The binder covers a surface where a target helix lies beside the edge of a β-strand, with greasy side chains between them and charged ones around the rim. The target is a relaxase/mobilization nuclease domain-containing protein from Lentilactobacillus hilgardii.

Target sequence: MATTHIKRSTSASRLVNYAEKRAVKQDGLNLDIQYAKSEFKQVRDIYGNPGRTQAYASRIAFSPLEFNPKDPHDQTTVLAVAKEVYAKAYPNQQVALYEHADTDSLHVHAVIGAINLETGQKCTVIGINTVIT

Starting 65-residue minibinder: MTVEELVELFAERSGLPKDSQQARAFVEALLEVAEERGNDKLRRVLYALAQSGAALLAFPEEEEE

Structure prediction before any mutation:
């Protein structure tokens, strides 16, 4: 069985820089997107980040059969839908969202802060337990 | 296809354990948004994302660091 895993990052700022560079639209969950890097750092400074992981990278790709990457209305819809999905999936994390439209499909890249804002503890992509909230 | 079957398929295609709480949370979020929006187009897209696992593809593995 082949093992595939979501890429951890030791630098939230590098993930933000990568995702922001080509973004046509952006938004934030539990942070002001204009100050994403400093807000990620502020949370790490408050709660501590004893491990190497500062953030996780995730992405949603939307079908070009349903959404035209060159259509600004579709760009707005796709980002709003992605924001709703990440808000439900990661309610206690900072999430920086960056929408890319420079390929055949709309993609929303998510930089997910590693610290749970409710508990102040580091979470993992695999081990996030909604029961502990 | 049941929600449990979707979660297992999504986890497999995303490289997560079949009992991954993260895979379940994401599939449930996709399905919930699809239902709340009530748009047939969005329902089809979000259901297809849950089946494909494409929604959790990380940044390219060759990215820095």
């Amino acid at each position: 069985m082949a093992t595939t895993h979501i890429k951890r990052s030791t630098s939230a700022s590098r993930l933000v820089n990568y995702a922001e560079k080509r973004a046509v639209k952006q938004d934030g969950l539990n942070l002001d997107i204009q100050y994403a890097k400093s807000e990620f750092k502020q949370v790490r400074d408050i709660y501590g980040n004893p491990g190497r992981t500062q953030a996780y990278a995730s992405r949603i790709a939307f079908s070009p059969l349903e959404f035209n990457p060159k259509d600004p209305h579709d760009q707005t819809t796709v980002l709003a839908v992605a924001k709703e999905v990440y808000a439900k999936a990661y309610p206690n994390q900072q999430v920086a969202l960056y929408e890319h439209a420079d390929t055949d499909s709309l993609h929303v890249h998510a930089v997910i802060g590693a610290i749970n804002l409710e508990t102040g503890q580091k979470c993992t992509v695999i081990g996030i337990n909604t029961v502990i909230t | 296809m049941t929600v449990e079957e979707l979660v297992e398929l999504f986890a497999e295609r995303s490289g997560l354990p079949k009992d991954s709480q993260q895979a379940r949370a994401f599939v449930e979020a996709l399905l919930e948004v699809a239902e709340e929006r009530g748009n047939d187009k969005l329902r089809r897209v979000l259901y297809a994302l849950a089946q494909s696992g494409a929604a959790l593809l990380a940044f390219p593995e060759e990215e820095e660091e």

Nothing here is measured: structures and binding effects alike are computational predictions. Each variant is compared with the template, the best design so far. Mutations are always in the binder, and the residues they contact are the target's.

If we swap in A29D, L42E and E65Q, does the binder hold on differently? A29 rests on target V85, K88 and A89, L42 on F67 and V81, and E65 has no steady partner. Yes, it is predicted to hold far less well. No reliable pose emerges, probably because the new carboxylates face greasy surfaces that cannot compensate for lost water.

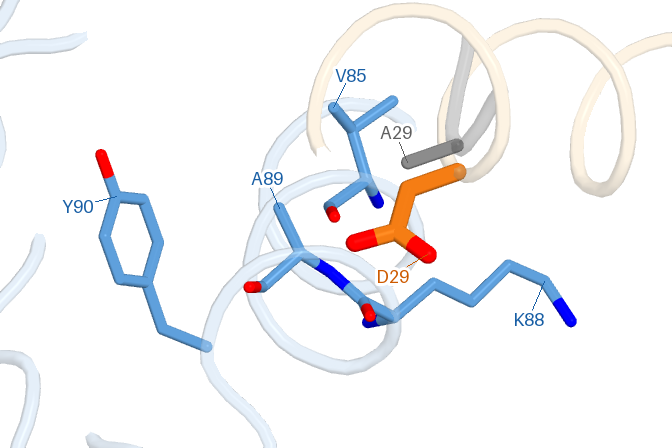
A29D, overlaid on the earlier pose near V85, K88 and A89, with the old side chain gray, the new orange and target residues blue. Dashes in these pictures mark polar contacts in a single prediction; the text follows the consensus of the predictions, so the two can differ.

Is F26D with E61L and E65Q favourable? F26 sits among target I60, V85, Y86 and Y90, E61's backbone hydrogen-bonds to K7, and E65 is free. No, the prediction is strongly unfavourable, again without a dependable pose. Putting a charge in place of a ring in that hydrophobic pocket is the likeliest cause.

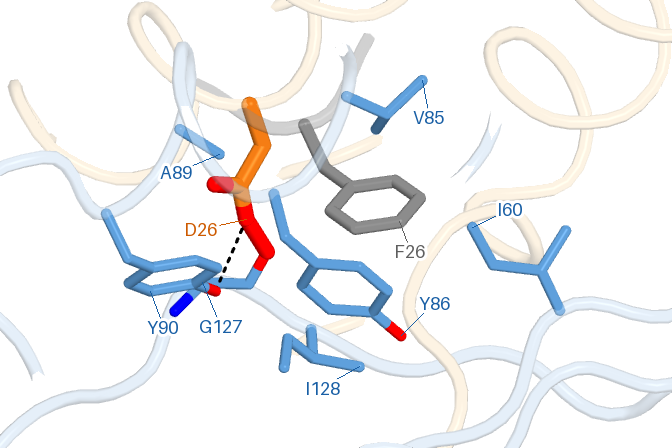
F26D near target I60, V85, Y86 and Y90.

What is the verdict on L16S, Q21R and Q22W? L16 touches target I126, Q21 nothing steadily, and Q22 contacts Y90, V125 and I126. Neither help nor hindrance, as modelled. The binder shifts, W22 lies against Y90, I112 and V125, and S16 only grazes G127, so gains may offset losses.

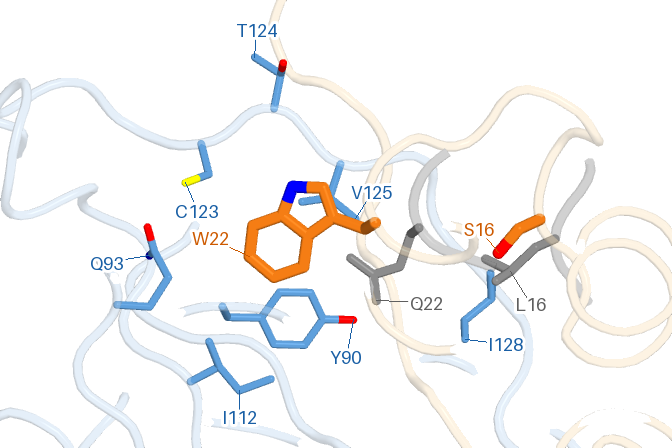
Q22W and L16S with target Y90, I112 and V125.

Do N39D, K41R and L42V change the grip? N39 is free, K41 lies on target E66 and F67 and bonds to E66's backbone, and L42 touches F67 and V81. Yes, the predicted grip improves, and this becomes the template. R41 keeps lysine's contacts and adds a salt bridge to D74, while V42 keeps leucine's. The bridge may help, though the pose also shifts and no mutation is tested alone.

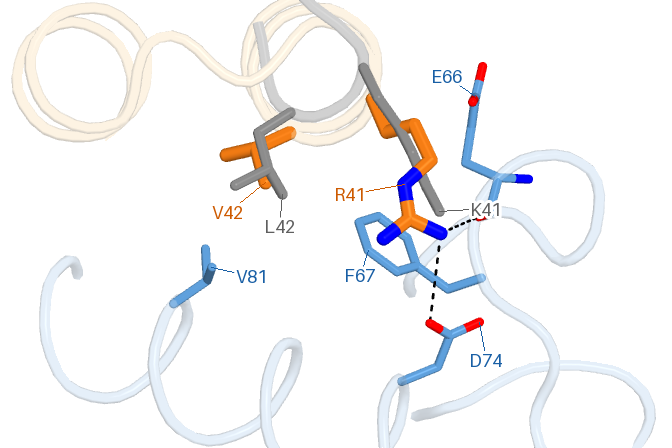
K41R and L42V with target E66, F67, D74 and V81.

Would R37Q, E62D and E64D be favourable? R37 rests on target V81 and pairs with E84, E62 bonds to S9 and R14, and E64 brushes R8. No, they are predicted to be unfavourable. Neutral Q37 barely reaches V81 or E84, and the shorter D62 loses its partners. The missing salt bridges plausibly explain it.

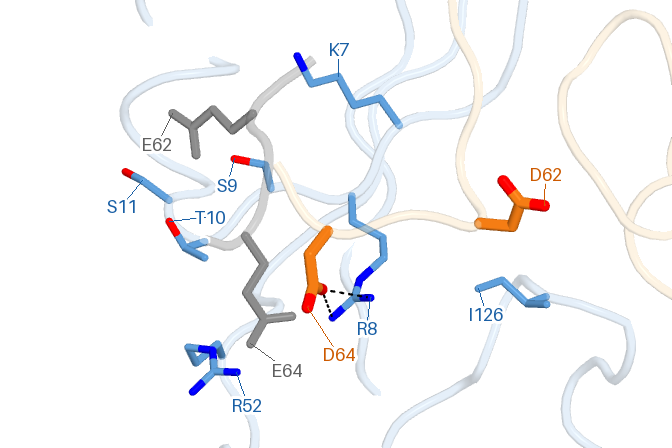
E64D and E62D near target R8, S9 and R52.

Are Q22T, L49M and F59L a help or a hindrance? Q22 touches target V125 and I126, L49 grazes I60 and A61, and F59 lies on I6, A57 and S58. Neither, by prediction. M49 settles on I60 and F62 and T22 bonds to V125's backbone, but L59 nearly lets go, perhaps cancelling the gains.

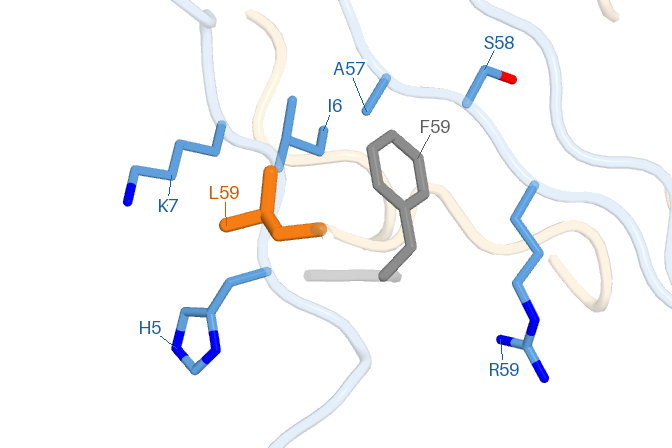
F59L near target I6, K7, A57 and S58.

With A25G and V45A, does the binder hold differently? A25 skims target A89, and V45 presses on F62, E66 and F67. Yes, it is expected to hold better, and both mutations are kept. G25 touches nothing steadily. A45 stays on E66 and F67, while binder L46 and L49 gain contact with F62, suggesting that a smaller side chain lets their helix seat more closely.

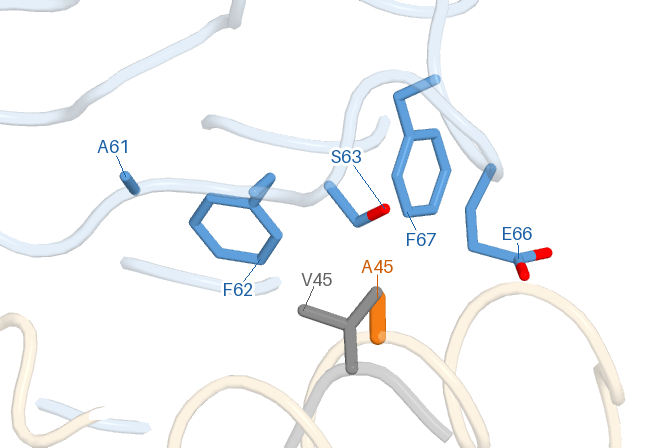
V45A beside target F62, E66 and F67.

Is Q22M with V42Q a favourable change? Q22 now barely meets target Y90 and V125, and V42 rests on V81. No, it is computed to be unfavourable. M22 gains packing around Y90 and Q42 reaches T77 and V81, but binder R37 and R44 lose packing as the pose moves. A polar amide may suit the greasy V81 patch poorly.

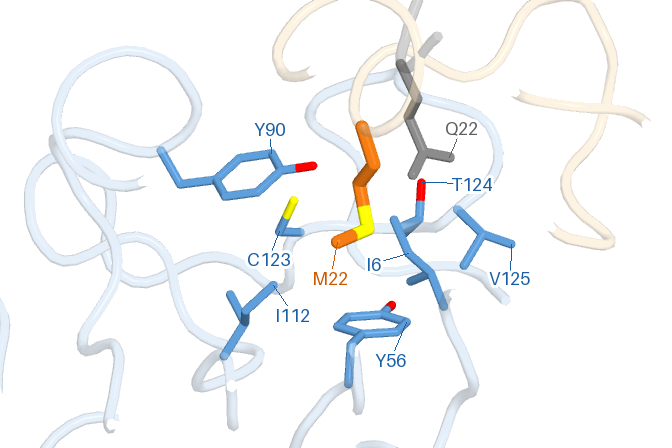
Q22M among target I6, Y56, Y90, C123 and V125.

How do L30V, L57A and F59S fare? L30 touches target V85, L57 lies on R59, and F59 has no steady contact here. They are a predicted hindrance. V30 keeps V85, but A57 barely reaches R59, and binder L46 and L49 come off F62. The smaller side chains may give the interface less support.

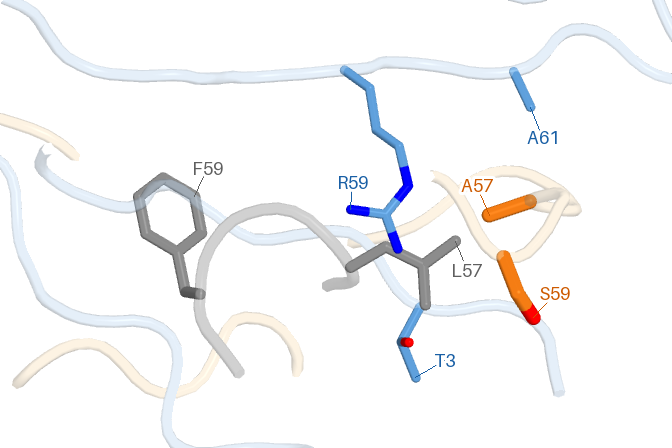
L57A and F59S near target T3, R59 and A61, with the old binder overlaid on the new pose.

Do F26Y and R44K alter the hold? F26 nestles among target I60, V85, Y86, A89 and Y90, and R44 forms a salt bridge with E66. Yes, the modelled hold is far weaker. Y26 has no steady contact, K44 touches E66 without the bridge, and binder A45 leaves E66 and F67. The pocket may not accommodate even an added hydroxyl, though R44K could share the blame.

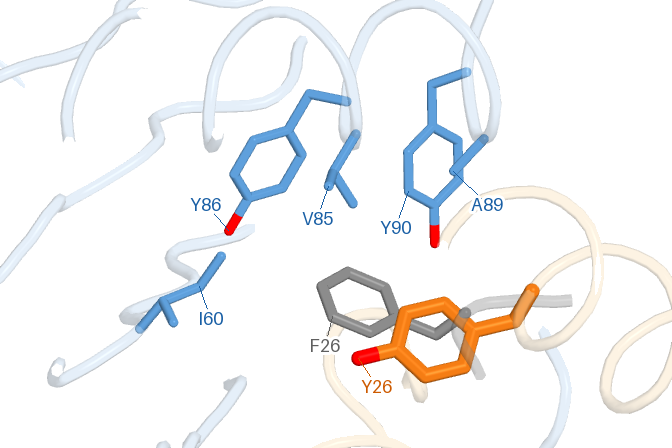
F26Y by target I60, V85, Y86, A89 and Y90.

Are S14I, G25V and L49M favourable? S14 and G25 lack steady contacts, and L49 rests on target I60 and F62. Yes, the prediction is favourable, and all three enter the template. V25 packs against A89, M49 keeps leucine's partners, and I14 stays off the target. Binder A54 and L56 gain backbone hydrogen bonds to A61 and S58. Better packing and strand pairing may both contribute; L49M brought no net gain in its earlier combination.

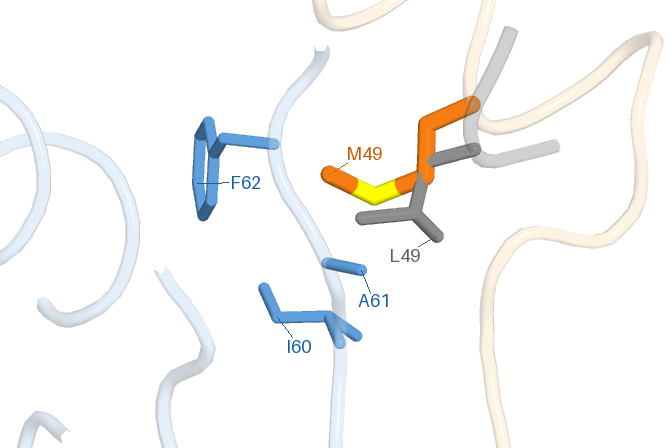
L49M against target I60, A61 and F62.

What about R41Y and L56K: help or hindrance? R41 contacts target E66, F67 and D74, while L56 lies on R59 and bonds through its backbone to S58 and R59. Neither, the prediction says. Y41 packs on E66 and F67 without the D74 bridge, so that bridge seems replaceable. K56 preserves the backbone bonds, which need no particular side chain.

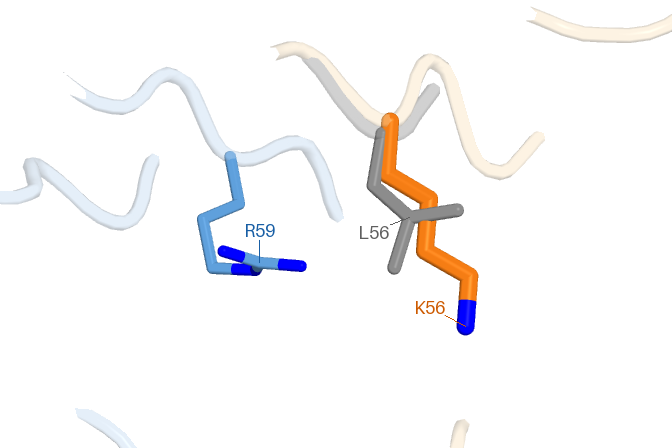
L56K beside target R59.

If we introduce L30W and V33L, is the grip different? L30 touches target V85, and V33 fits against E84, V85 and K88. Yes, the predicted grip is much poorer. W30 still meets V85, but L33 keeps only E84, and binder F26 loses I60. The extra bulk probably pries the helices apart.

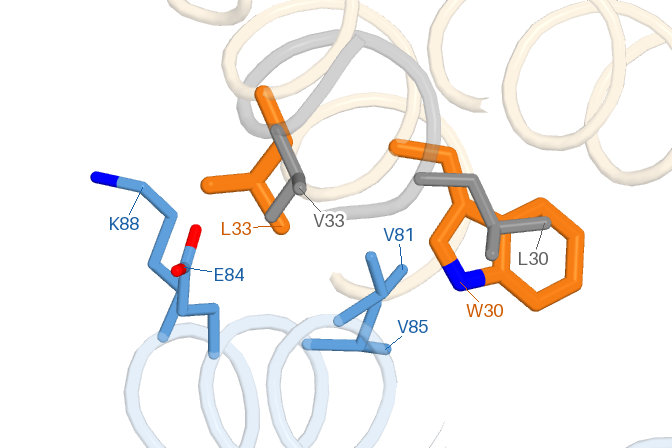
V33L and L30W facing target V81, E84, V85 and K88.

Is the combination Q21E, A54Q and L56V favourable? Q21 touches target N129, A54 pairs backbones with A61, and L56 bonds to S58 and R59. No, it is unfavourable as modelled. E21 loses contact, Q54 keeps its pairing, and V56 holds R59 but drops the S58 bond. Binder P60 also leaves Y56, hinting at a less well seated strand.

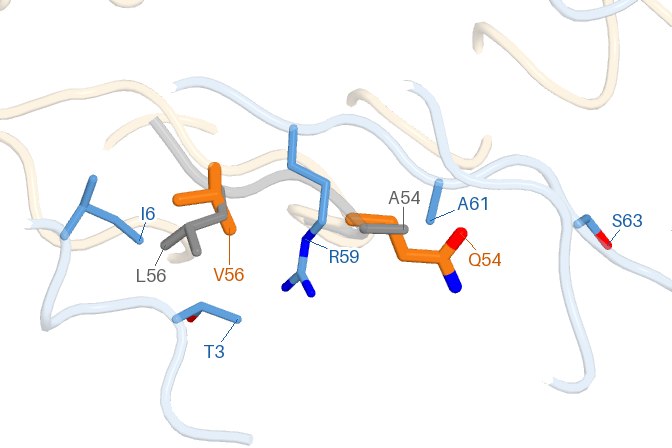
L56V and A54Q with target T3, R59 and A61.

What is the verdict on F26T and A58N? F26 fills the pocket beside target Y86, and A58 pairs backbones with A57. They are a large predicted hindrance. T26 only brushes Y90, and N58 loses the pairing. Threonine is probably too small and polar for the pocket, and the loosened strand may add to the damage.

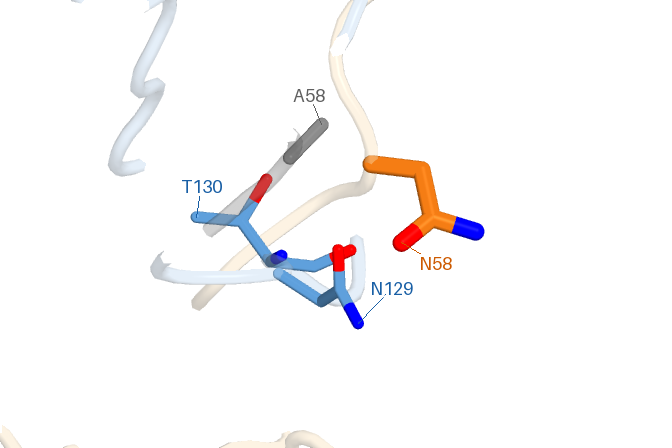
A58N with target N129 and T130, the old binder overlaid on the new pose.

Does the hold change with Q21E, L56V and E63A? Q21 touches target N129, L56 bonds to S58 and R59, and E63 is free. Not really; the prediction is about the same. E21 moves to I128, V56 keeps its backbone bonds and reaches H5 and I6, and A63 grazes R8. This points to A54Q in the earlier setback, although E63A clouds the comparison.

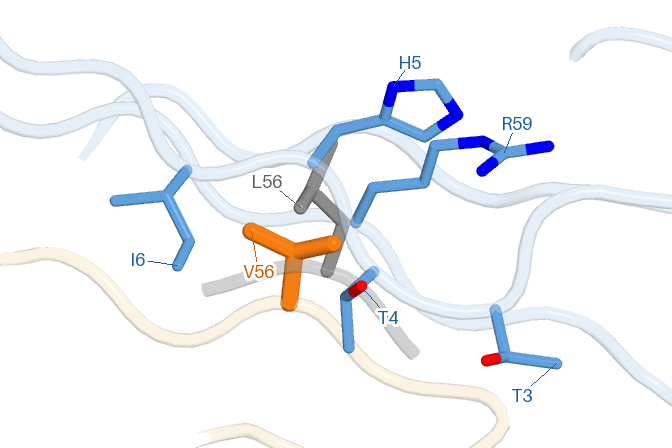
L56V with target H5, I6 and R59.

The best design carries S14I, A25V, N39D, K41R, L42V, V45A and L49M. It is predicted to bind far better than the start, with a confidently modelled interface.

Final sequence: MTVEELVELFAERIGLPKDSQQARVFVEALLEVAEERGDDRVRRALYAMAQSGAALLAFPEEEEE

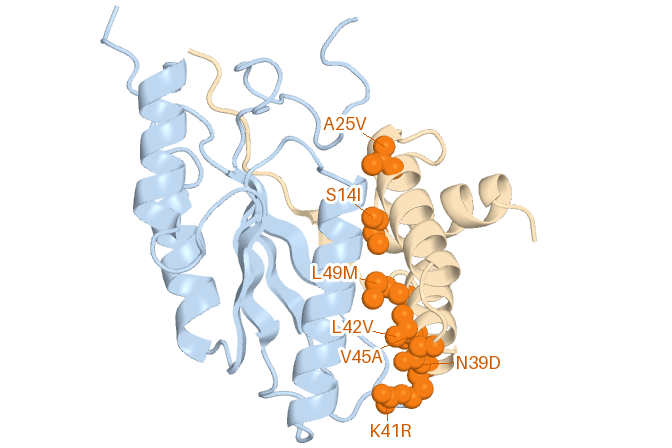
The final complex, target pale blue and binder pale orange, with side chains that differ from the start as orange spheres.

For this target, the predictions favor phenylalanine at binder position 26, in the pocket of target I60, V85, Y86, A89 and Y90. Every variant replacing it fares far worse, though each carries other mutations too. They favor compact nonpolar residues at binder 25, 29, 33 and 42 along the target helix, leucine at 30, alanine at 45 against target F67, and methionine or leucine at 49 over target I60 and F62.

At the rim, they favor binder arginines at 37 and 44 facing target E84 and E66, with the untested glutamates at 32 and 36 facing K88. Binder 41 accepts arginine or tyrosine. Binder 54, 56 and 58 pair with the target strand from A57 to A61, with alanine preferred at 54 and 58 and more freedom at 56. The changes to avoid are charged or polar groups on the greasy patches, extra bulk between the helices, and anything that loosens the strand pairing.